A leucine on one of the target's strands lies at the heart of this site, touched by four side chains of the starting nanobody. The target is an aspartyl/asparaginyl beta-hydroxylase domain-containing protein from Alphaproteobacteria, and the site is a largely hydrophobic surface where strands meet a helical stretch.

Target sequence: DPRTHYSTPIWMIWQQMLRPLMDGITAQYGYASCEYSKIMLARLSAGAVIDRHIDGAGSNLVTHKVHVPLQTNPGAVFYIDDEERHLEVGRAYEVNNIAPHGVQNTGDEDRIHLIFEFFDAAQ

Starting nanobody (VHH, 126 residues): QVQLVESGGGSVQAGGSLRLSCAASGNINSGYTFGWFRQAPGKEREGVAALLIFAGITYYADSVKGRFTVSLDNAKNTVYLQMNSLKPEDTALYYCAADFGLLLITLKPPSGDVYWGQGTQVTVSA

The predicted pose of the binder on its target:
């Protein structure tokens, strides 16, 4: 069964590592049941810029967007409402996706974040 | 449970190379991070290198970048630390560590419980 070969290794990583990690990060919100979406490893290449923008209105208004820096450098900077922030390895950050924001990486290494969204599925 | 056994330590002259091995046994999967830490006499334990398995990302302290390489042999569940261009300042007891999650990727002494090996001595003479 081809599905069995595809599902088992990925499902175990998801179930054993990513889901518990995300649950640990979101526990502070006190939700009875979290549902996760848009889970990705997002790379921002050295020298790259994502221009200031606002994420789409729809589902972004009801979900929390979280960045977990896995690899970064001092030149990797978010701009949110004209404030600069560097997100450090070892922390998780909720990013306000309905405010104007942009990202640049002026460093010489790629920046890699685990990004996910979540919401209270019980409500 | 996870058990870690280091080997490969020894004495070498400055400029030399050593390869440390950390054989891991127990329930280890791609959700783990492996780390190498070291402790010199009179100093606190410090992170040297780490490997986040599922993302394939390696981490290095500034003092060893370009000289040390961490790698994993999945078939043997063995993590290596290749140490080149060794300096007397690299003299320390080197420990292998493993954690399910991300505690080790900061290379700072972990705030929670992690699995540790027994340590292997590396001595670099001038």
């Amino acid at each position: 069964d081809p599905r069995t070969h595809y599902s088992t290794p990925i499902w175990m990583i998801w179930q054993q590592m990513l889901r518990p990690l995300m649950d640990g990060i979101t526990a502070q919100y006190g939700y009875a049941s979290c549902e996760y979406s848009k889970i990705m490893l997002a790379r921002l290449s050295a020298g790259a810029v994502i221009d200031r923008h606002i994420d789409g209105a729809g589902s972004n208004l009801v979900t929390h967007k979280v960045h977990v820096p896995l690899q970064t450098n001092p030149g990797a900077v978010f701009y949110i409402d004209d404030e600069e922030r560097h997100l450090e390895v070892g922390r998780a950050y909720e990013v306000n996706n309905i405010a104007p924001h942009g990202v640049q990486n002026t460093g010489d290494e790629d920046r890699i974040h685990l990004i996910f969204e979540f919401f209270d599925a019980a409500q | 449970q996870v058990q870690l056994v280091e080997s490969g330590g020894g004495s070498v002259q400055a400029g030399g190379s050593l390869r440390l091995s950390c054989a891991a046994s127990g329930n280890i999967n791609s959700g783990y991070t492996f780390g190498w830490f070291r402790q010199a006499p009179g100093k606190e334990r410090e992170g040297v290198a780490a490997l986040l398995i599922f993302a394939g990302i390696t981490y290095y302290a500034d003092s060893v970048k370009g000289r040390f390489t961490v790698s994993l042999d999945n078939a043997k569940n063995t993590v290596y630390l290749q140490m080149n261009s060794l300096k007397p300042e690299d003299t320390a007891l080197y420990y292998c560590a493993a954690d399910f999650g991300l505690l080790l990727i900061t290379l700072k002494p972990p705030s929670g419980d992690v699995y540790w090996g027994q340590g292997t001595q590396v001595t670099v003479s001038a």

Nothing here is measured: the structures are computed, and every effect on binding is a judgement drawn from a prediction of the interface. Numbering runs sequentially along each chain and follows no antibody scheme.

That central leucine is the target's Leu70. The binder meets it with Leu52, Ile57 and Tyr59 from CDR2 and Leu102 from CDR3, and Tyr59 also hydrogen bonds to its backbone. Around this core, the binder's Phe54 lies against target Leu18 and Leu41, its Phe100 against target Met17, and its Ile105 and Thr106 against target Val89. Each step makes one edit to the binder and is compared with the best design so far.

## Step 1: Ile57

Leucine in place of Ile57 in CDR2 leaves predicted affinity about the same and is not kept. Isoleucine reaches the target's Leu70, Gln71 and Ile112, whereas leucine meets only Leu70. The two outer contacts seem dispensable when a similar aliphatic side chain still covers the central leucine.

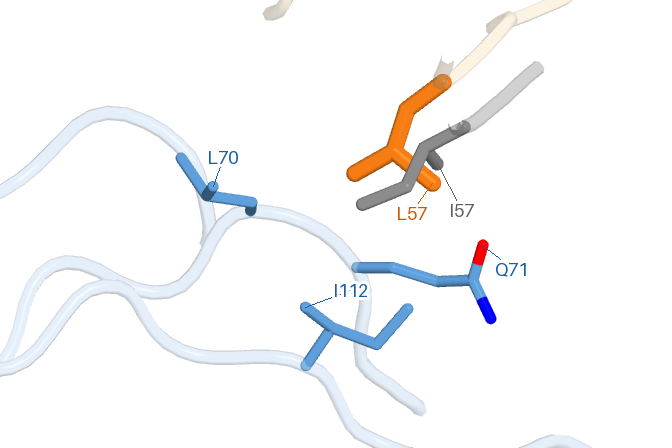
Leucine (orange) in place of Ile57 (gray), with the target's Leu70, Gln71 and Ile112 in blue. The close-ups each come from a single predicted structure, whose polar contacts are dashed; the description keeps to bonds found in a majority of the models.

## Step 2: Leu102

Isoleucine in place of Leu102 in CDR3 is expected to reduce affinity, so leucine stays. Leucine bridges the target's helical Leu21 and strand Leu70. Isoleucine keeps Leu21 but trades Leu70 for target Gly90 and Arg91. Branching closer to the backbone probably makes it a poorer shape for spanning the two leucines.

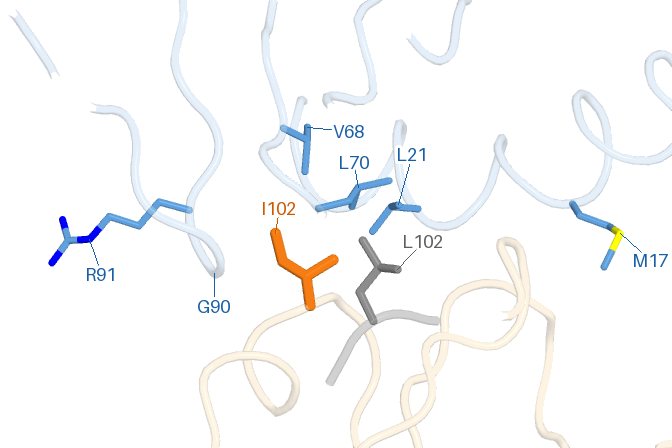
Isoleucine in place of Leu102, with target residues including Leu21, Leu70, Gly90 and Arg91.

## Step 3: Phe100

With glycine in place of Phe100 in CDR3, predicted affinity hardly moves, and the edit is set aside. The phenyl ring rests on target Met17, while glycine only grazes target Leu21. That the whole ring can go suggests it contributes little in the starting design.

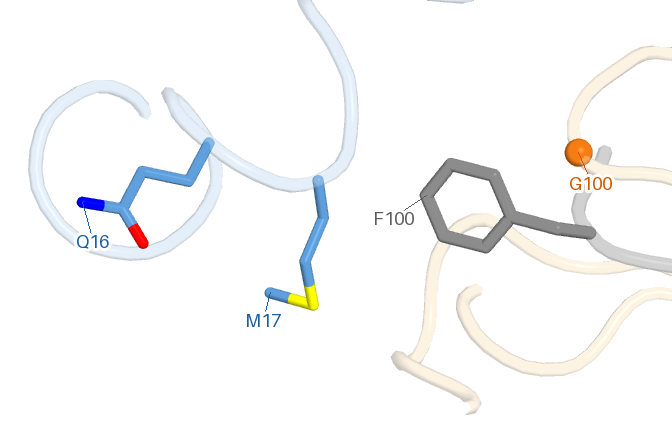
Glycine in place of Phe100, beside the target's Gln16 and Met17.

## Step 4: Leu52

Tyrosine in place of Leu52 in CDR2 brings a large predicted loss and is dropped. Leucine sits directly against target Leu70. The tyrosine variant cannot be placed reliably on the target, so there are no new contacts to read. A long, rigid ring with a polar tip may simply not fit this part of the core.

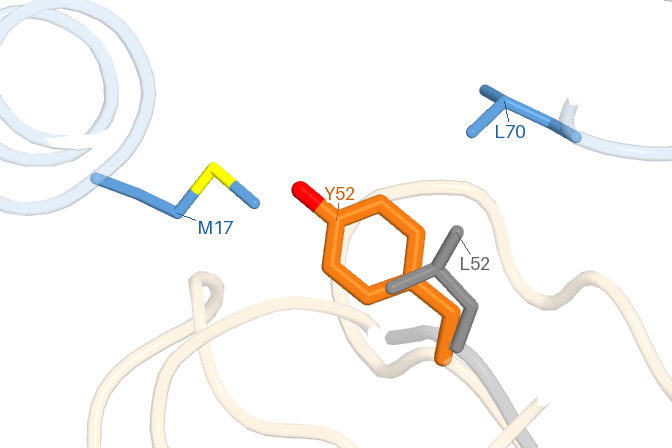
Tyrosine in place of Leu52, laid onto the earlier design's pose, with the target's Met17 and Leu70.

## Step 5: Ile57

Glutamine in place of Ile57 is expected to reduce affinity sharply, and isoleucine is retained. Where isoleucine covers target Leu70, Gln71 and Ile112, the glutamine variant has no dependable binding geometry. Since leucine is tolerated here, the likely trouble is a polar amide on a mostly hydrophobic patch.

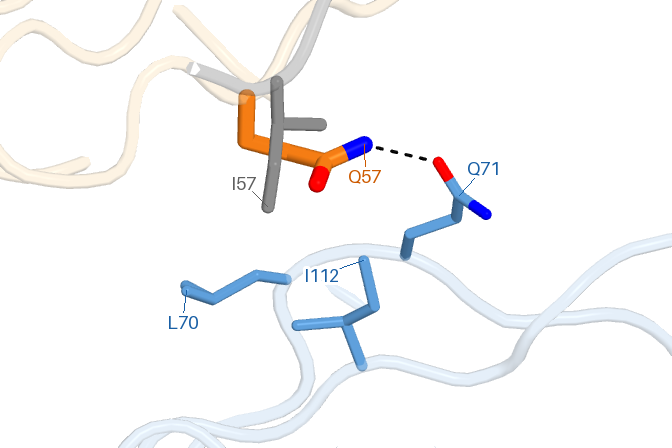
Glutamine in place of Ile57, with the target's Leu70, Gln71 and Ile112.

## Step 6: Leu103

Arginine in place of Leu103 in CDR3 gives a predicted gain and is carried forward in the best design so far. Neither side chain touches the target consistently, although the binder's Asn29 in CDR1 now rests on target Met17. Direct contacts at position 103 do not explain the result. A charged side chain may suit this spot better than a greasy one, or it may influence how the loops settle.

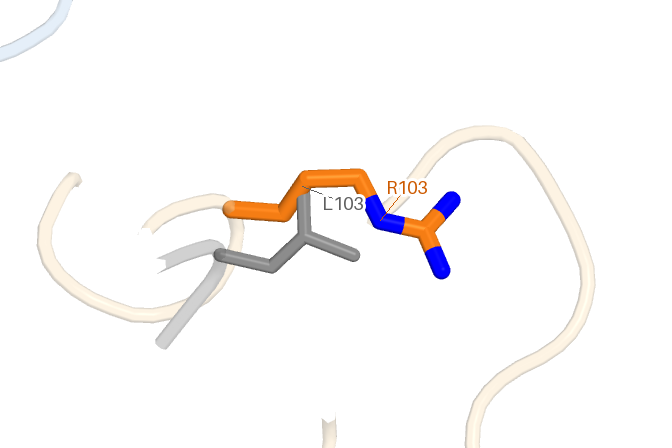
Arginine in place of Leu103, with no target residue near enough to be drawn.

## Step 7: Ile105

A predicted loss follows from leucine in place of Ile105 in CDR3, and the edit is discarded. Both residues touch target Val89, but the binder shifts. Its Asn29 moves from target Met17 to Pro20, its Ser30 hydrogen bonds to the Met17 backbone, and its Tyr59 gains Val89, while its Ile57 leaves target Gln71 and Ile112. Isoleucine's shape may help set the angle of the whole binder, and the new contacts apparently do not make up for disturbing it.

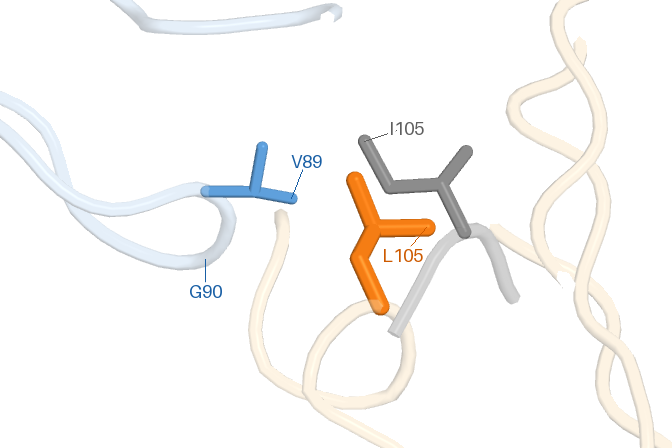
Leucine in place of Ile105, next to the target's Val89 and Gly90.

## Step 8: Ser30

Proline in place of Ser30 in CDR1 makes no appreciable difference to predicted affinity, so serine remains. Either residue lies against target Met17, though with proline the binder's Asn29 loses its own contact there. The loop seems to accept a stiffer backbone, and the Asn29 contact looks inessential.

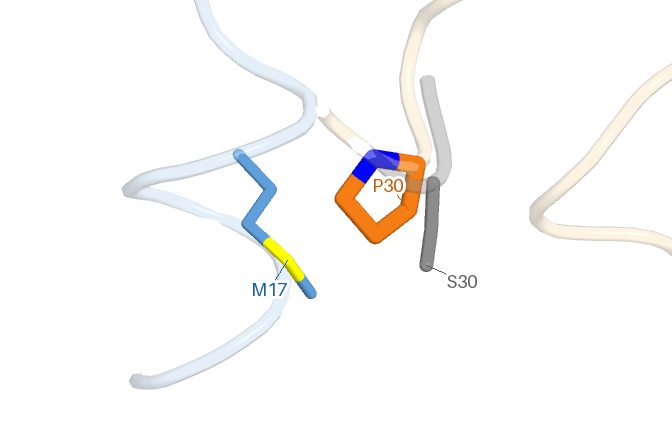
Proline in place of Ser30, beside the target's Met17.

## Step 9: Ile57

Tyrosine in place of Ile57 is expected to reduce affinity and is not adopted. The ring keeps target Leu70 and Ile112 but gives up Gln71. The binder also shifts, taking its Leu52 off target Leu70 and its Asn29 off target Met17. Leucine at position 57 loses Gln71 without penalty, so the ring's bulk is the more plausible cause.

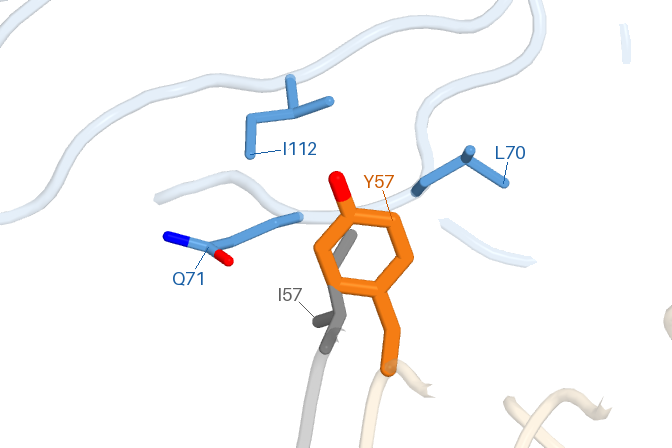
Tyrosine in place of Ile57, with the target's Leu70, Gln71 and Ile112.

## Step 10: Phe100

Tyrosine in place of Phe100 is expected to enhance affinity, and it joins Arg103 in the best design so far. Just before this edit, phenylalanine rests on target Pro20. Tyrosine keeps that contact, adds packing against target Leu21, and hydrogen bonds to the backbones of Met17 and Leu21.

The two side chains differ only by a hydroxyl, which can both donate and accept a hydrogen bond. It probably anchors a loosely used ring to the target's helical stretch, where the main chain offers polar partners among hydrophobic side chains.

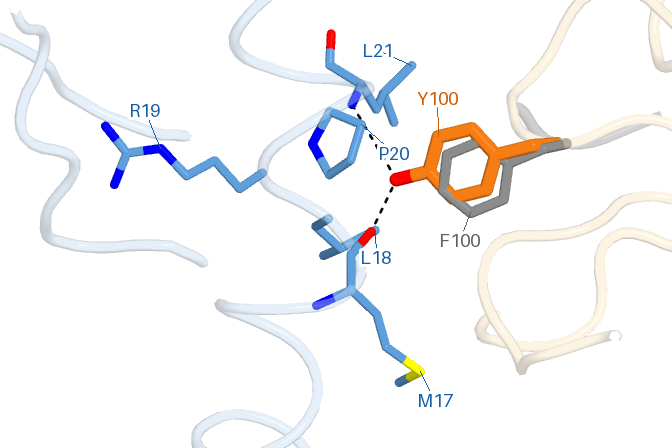
Tyrosine in place of Phe100, with the target's Met17, Leu18, Arg19, Pro20 and Leu21.

## Step 11: Ser30

Proline in place of Ser30, now alongside Tyr100, leaves predicted affinity level and is again passed over. Serine at this stage touches both Trp14 and Met17 of the target, and proline does the same. The serine hydroxyl therefore appears unnecessary for this contact.

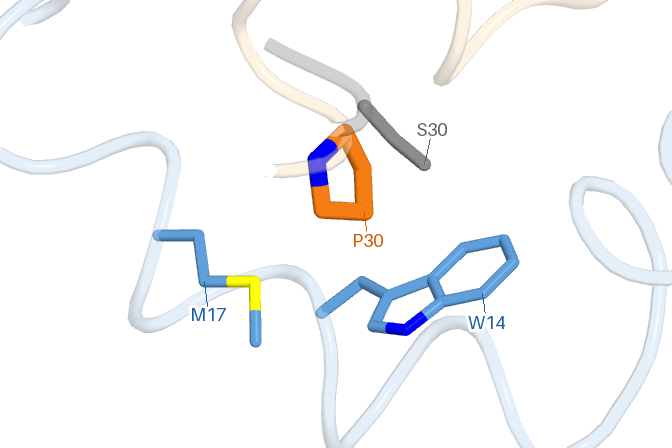
Proline in place of Ser30, beside the target's Trp14 and Met17.

## Step 12: Gly101

Putting tyrosine in place of Gly101 in CDR3 produces a predicted loss, so glycine stays. Glycine only brushes target Leu21, whereas the new ring lies on both Pro20 and Leu21. However, the binder's Tyr100 loses its packing and its hydrogen bond with Leu21, and its Asn29 leaves target Met17. The two tyrosines seem to compete for one surface, which suggests that glycine serves by leaving room for its neighbour.

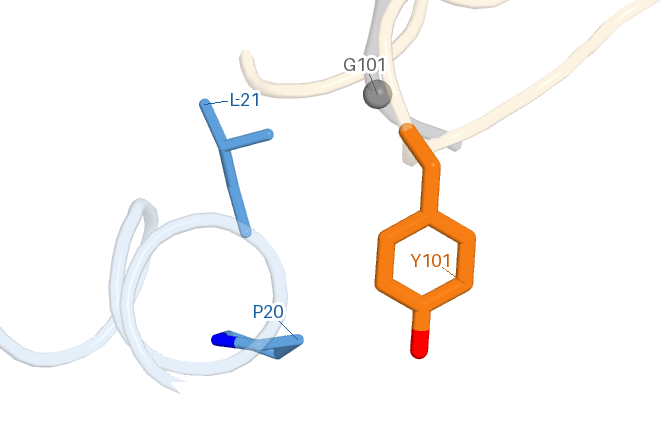
Tyrosine in place of Gly101, with the target's Pro20 and Leu21.

## Step 13: Thr106

For proline in place of Thr106 in CDR3, the predicted loss is large, and threonine is kept. Proline turns a glancing contact with target Gly90 into a fuller one. Elsewhere, the binder's Tyr100 loses its hydrogen bond to target Leu21, its Ala55 comes off target Leu41, and its Asn29 comes off target Met17. Proline restricts the backbone and lacks an amide hydrogen, so it may reshape CDR3 in a way that is felt across the interface.

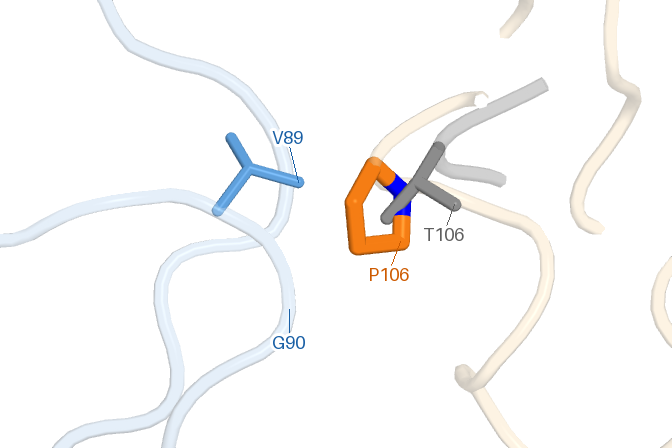
Proline in place of Thr106, next to the target's Val89 and Gly90.

## Step 14: Phe34

Methionine in place of Phe34 in CDR1 is expected to reduce affinity greatly and goes no further. Neither residue has a lasting contact with the target, yet the binder's Asn29, Ala55 and Tyr100 lose the same interactions as in the previous step. The effect looks indirect: the rigid ring may support the binding loops from within the nanobody in a way that flexible methionine cannot.

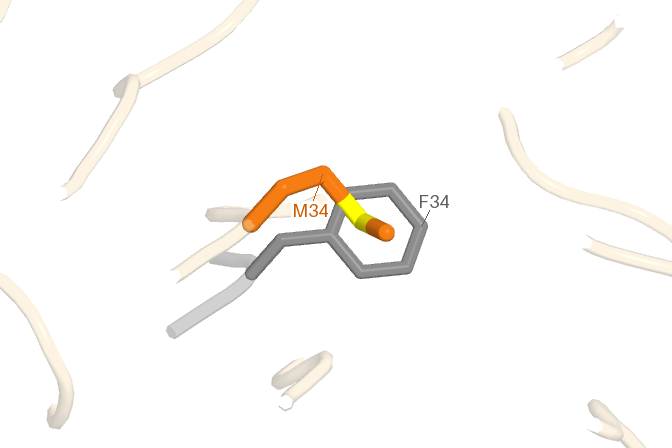
Methionine in place of Phe34, with no target residue close enough to show.

## Step 15: Tyr32

Predicted affinity is essentially unchanged with phenylalanine in place of Tyr32 in CDR1, and the edit is left out. Neither ring engages the target steadily. The hydroxyl that matters at position 100 seems to count for little here, where it has no regular partner on the target.

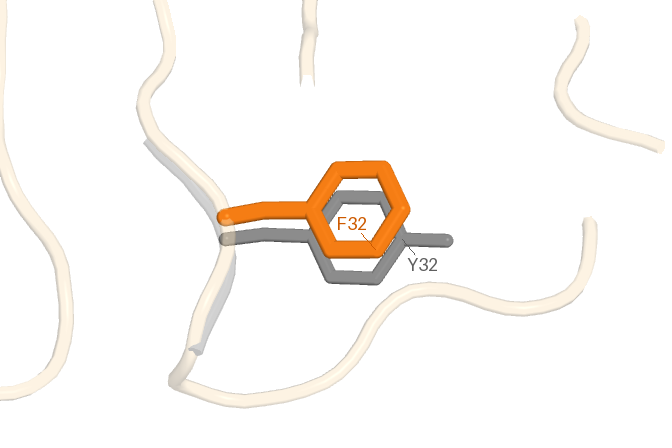
Phenylalanine in place of Tyr32, with no target residue within drawing range.

## Step 16: Ala55

Phenylalanine in place of Ala55 in CDR2 causes a large predicted loss, so alanine remains. Alanine touches only target Leu41, while the ring also reaches Met17 and Leu70. The binder shifts: its Thr106 gains target Gly90, but its Asn29 and Ser30 leave Met17 and its Leu52 leaves Leu70. The ring probably wins its contacts by displacing residues that already fit, even though its chemistry matches the surface.

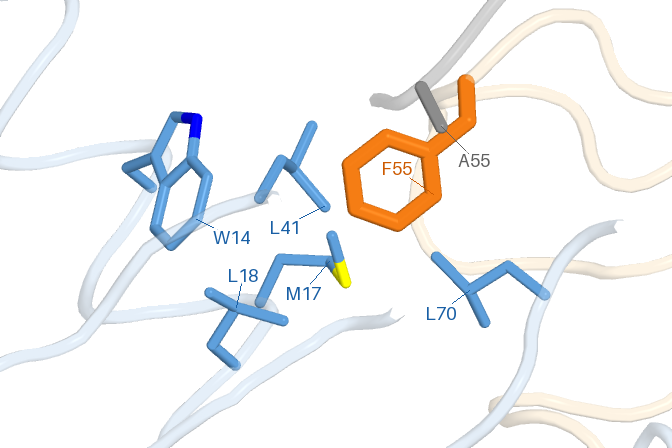
Phenylalanine in place of Ala55, among the target's Trp14, Met17, Leu18, Leu41 and Leu70.

## Step 17: Ile57

Phenylalanine in place of Ile57 is expected to reduce affinity substantially and is rejected. Like tyrosine, it keeps target Leu70 and Ile112 and loses Gln71, and this time the binder's Ala55 parts from target Leu41. Hydrophobicity alone is evidently not enough. Taken together, the four replacements suggest that this position needs a side chain that is both nonpolar and about the size of isoleucine.

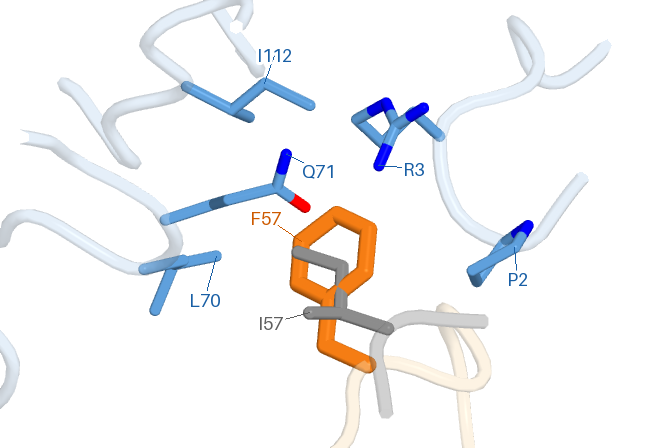
Phenylalanine in place of Ile57, with the target's Pro2, Arg3, Leu70, Gln71 and Ile112.

## Step 18: Ser30

Histidine in place of Ser30 yields neither a clear predicted gain nor a loss, and serine is retained. Histidine keeps the contact with target Met17 but not the one with Trp14. Along with the proline results, this points to a permissive position, probably at the edge of the interface.

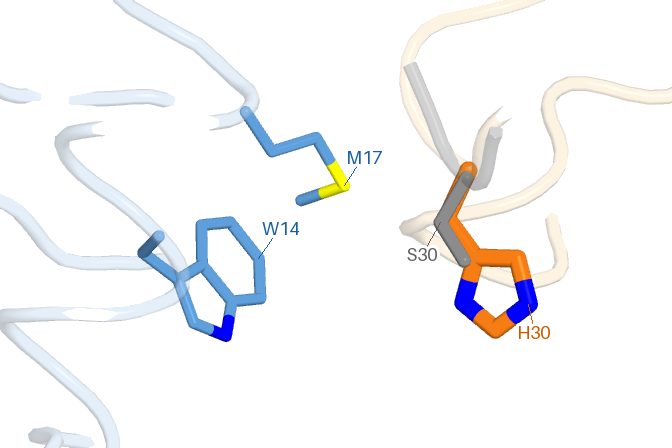
Histidine in place of Ser30, beside the target's Trp14 and Met17.

## The resulting design

The best design overall carries arginine in place of Leu103 and tyrosine in place of Phe100. Together they give a large predicted gain in affinity over the start, and the interface is modelled with moderate confidence.

Final sequence: QVQLVESGGGSVQAGGSLRLSCAASGNINSGYTFGWFRQAPGKEREGVAALLIFAGITYYADSVKGRFTVSLDNAKNTVYLQMNSLKPEDTALYYCAADYGLRLITLKPPSGDVYWGQGTQVTVSA

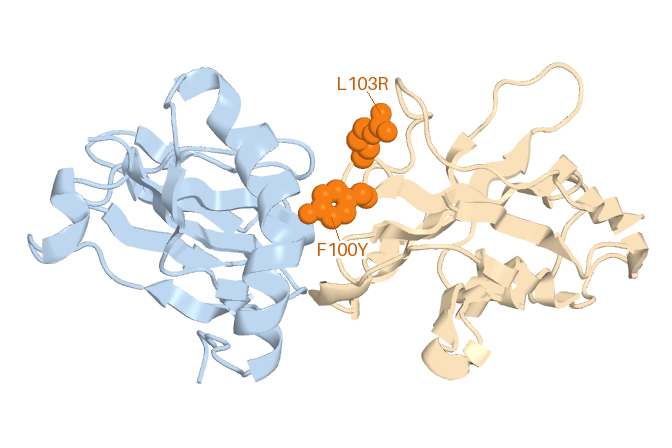
The whole final complex, with the target in pale blue, the binder in pale orange, and the binder's edited Tyr100 and Arg103 side chains as orange spheres.

## What this target wants

The predictions favor a closely fitted hydrophobic cluster around the target's Leu70. On the binder, that means leucine at 52, isoleucine or leucine at 57, and leucine at 102 to bridge across to target Leu21. Isoleucine is preferred to leucine at 105, against target Val89. The binder's Phe54, on target Trp14, Leu18 and Leu70, and its Tyr59, bonded to the Leu70 backbone, complete the modelled core, although no edit tests either.

Along the target's helical stretch, the predictions favor tyrosine at binder position 100, hydrogen bonded to the backbones of target Met17 and Leu21, with glycine beside it at 101. They also prefer a small alanine at 55 and, away from direct contact, arginine at 103 and phenylalanine at 34. Binder positions 30 and 32 accept the replacements tried without a clear benefit.

The edits to avoid, as modelled, are aromatic rings at 52, 55, 57 and 101, a polar amide at 57, proline at 106 and methionine at 34. Even exchanging leucine and isoleucine carries a predicted cost at 102 and 105. On this surface, the predictions favor preserving the existing fit and reaching the target's backbone with a well-placed polar group over adding bulk.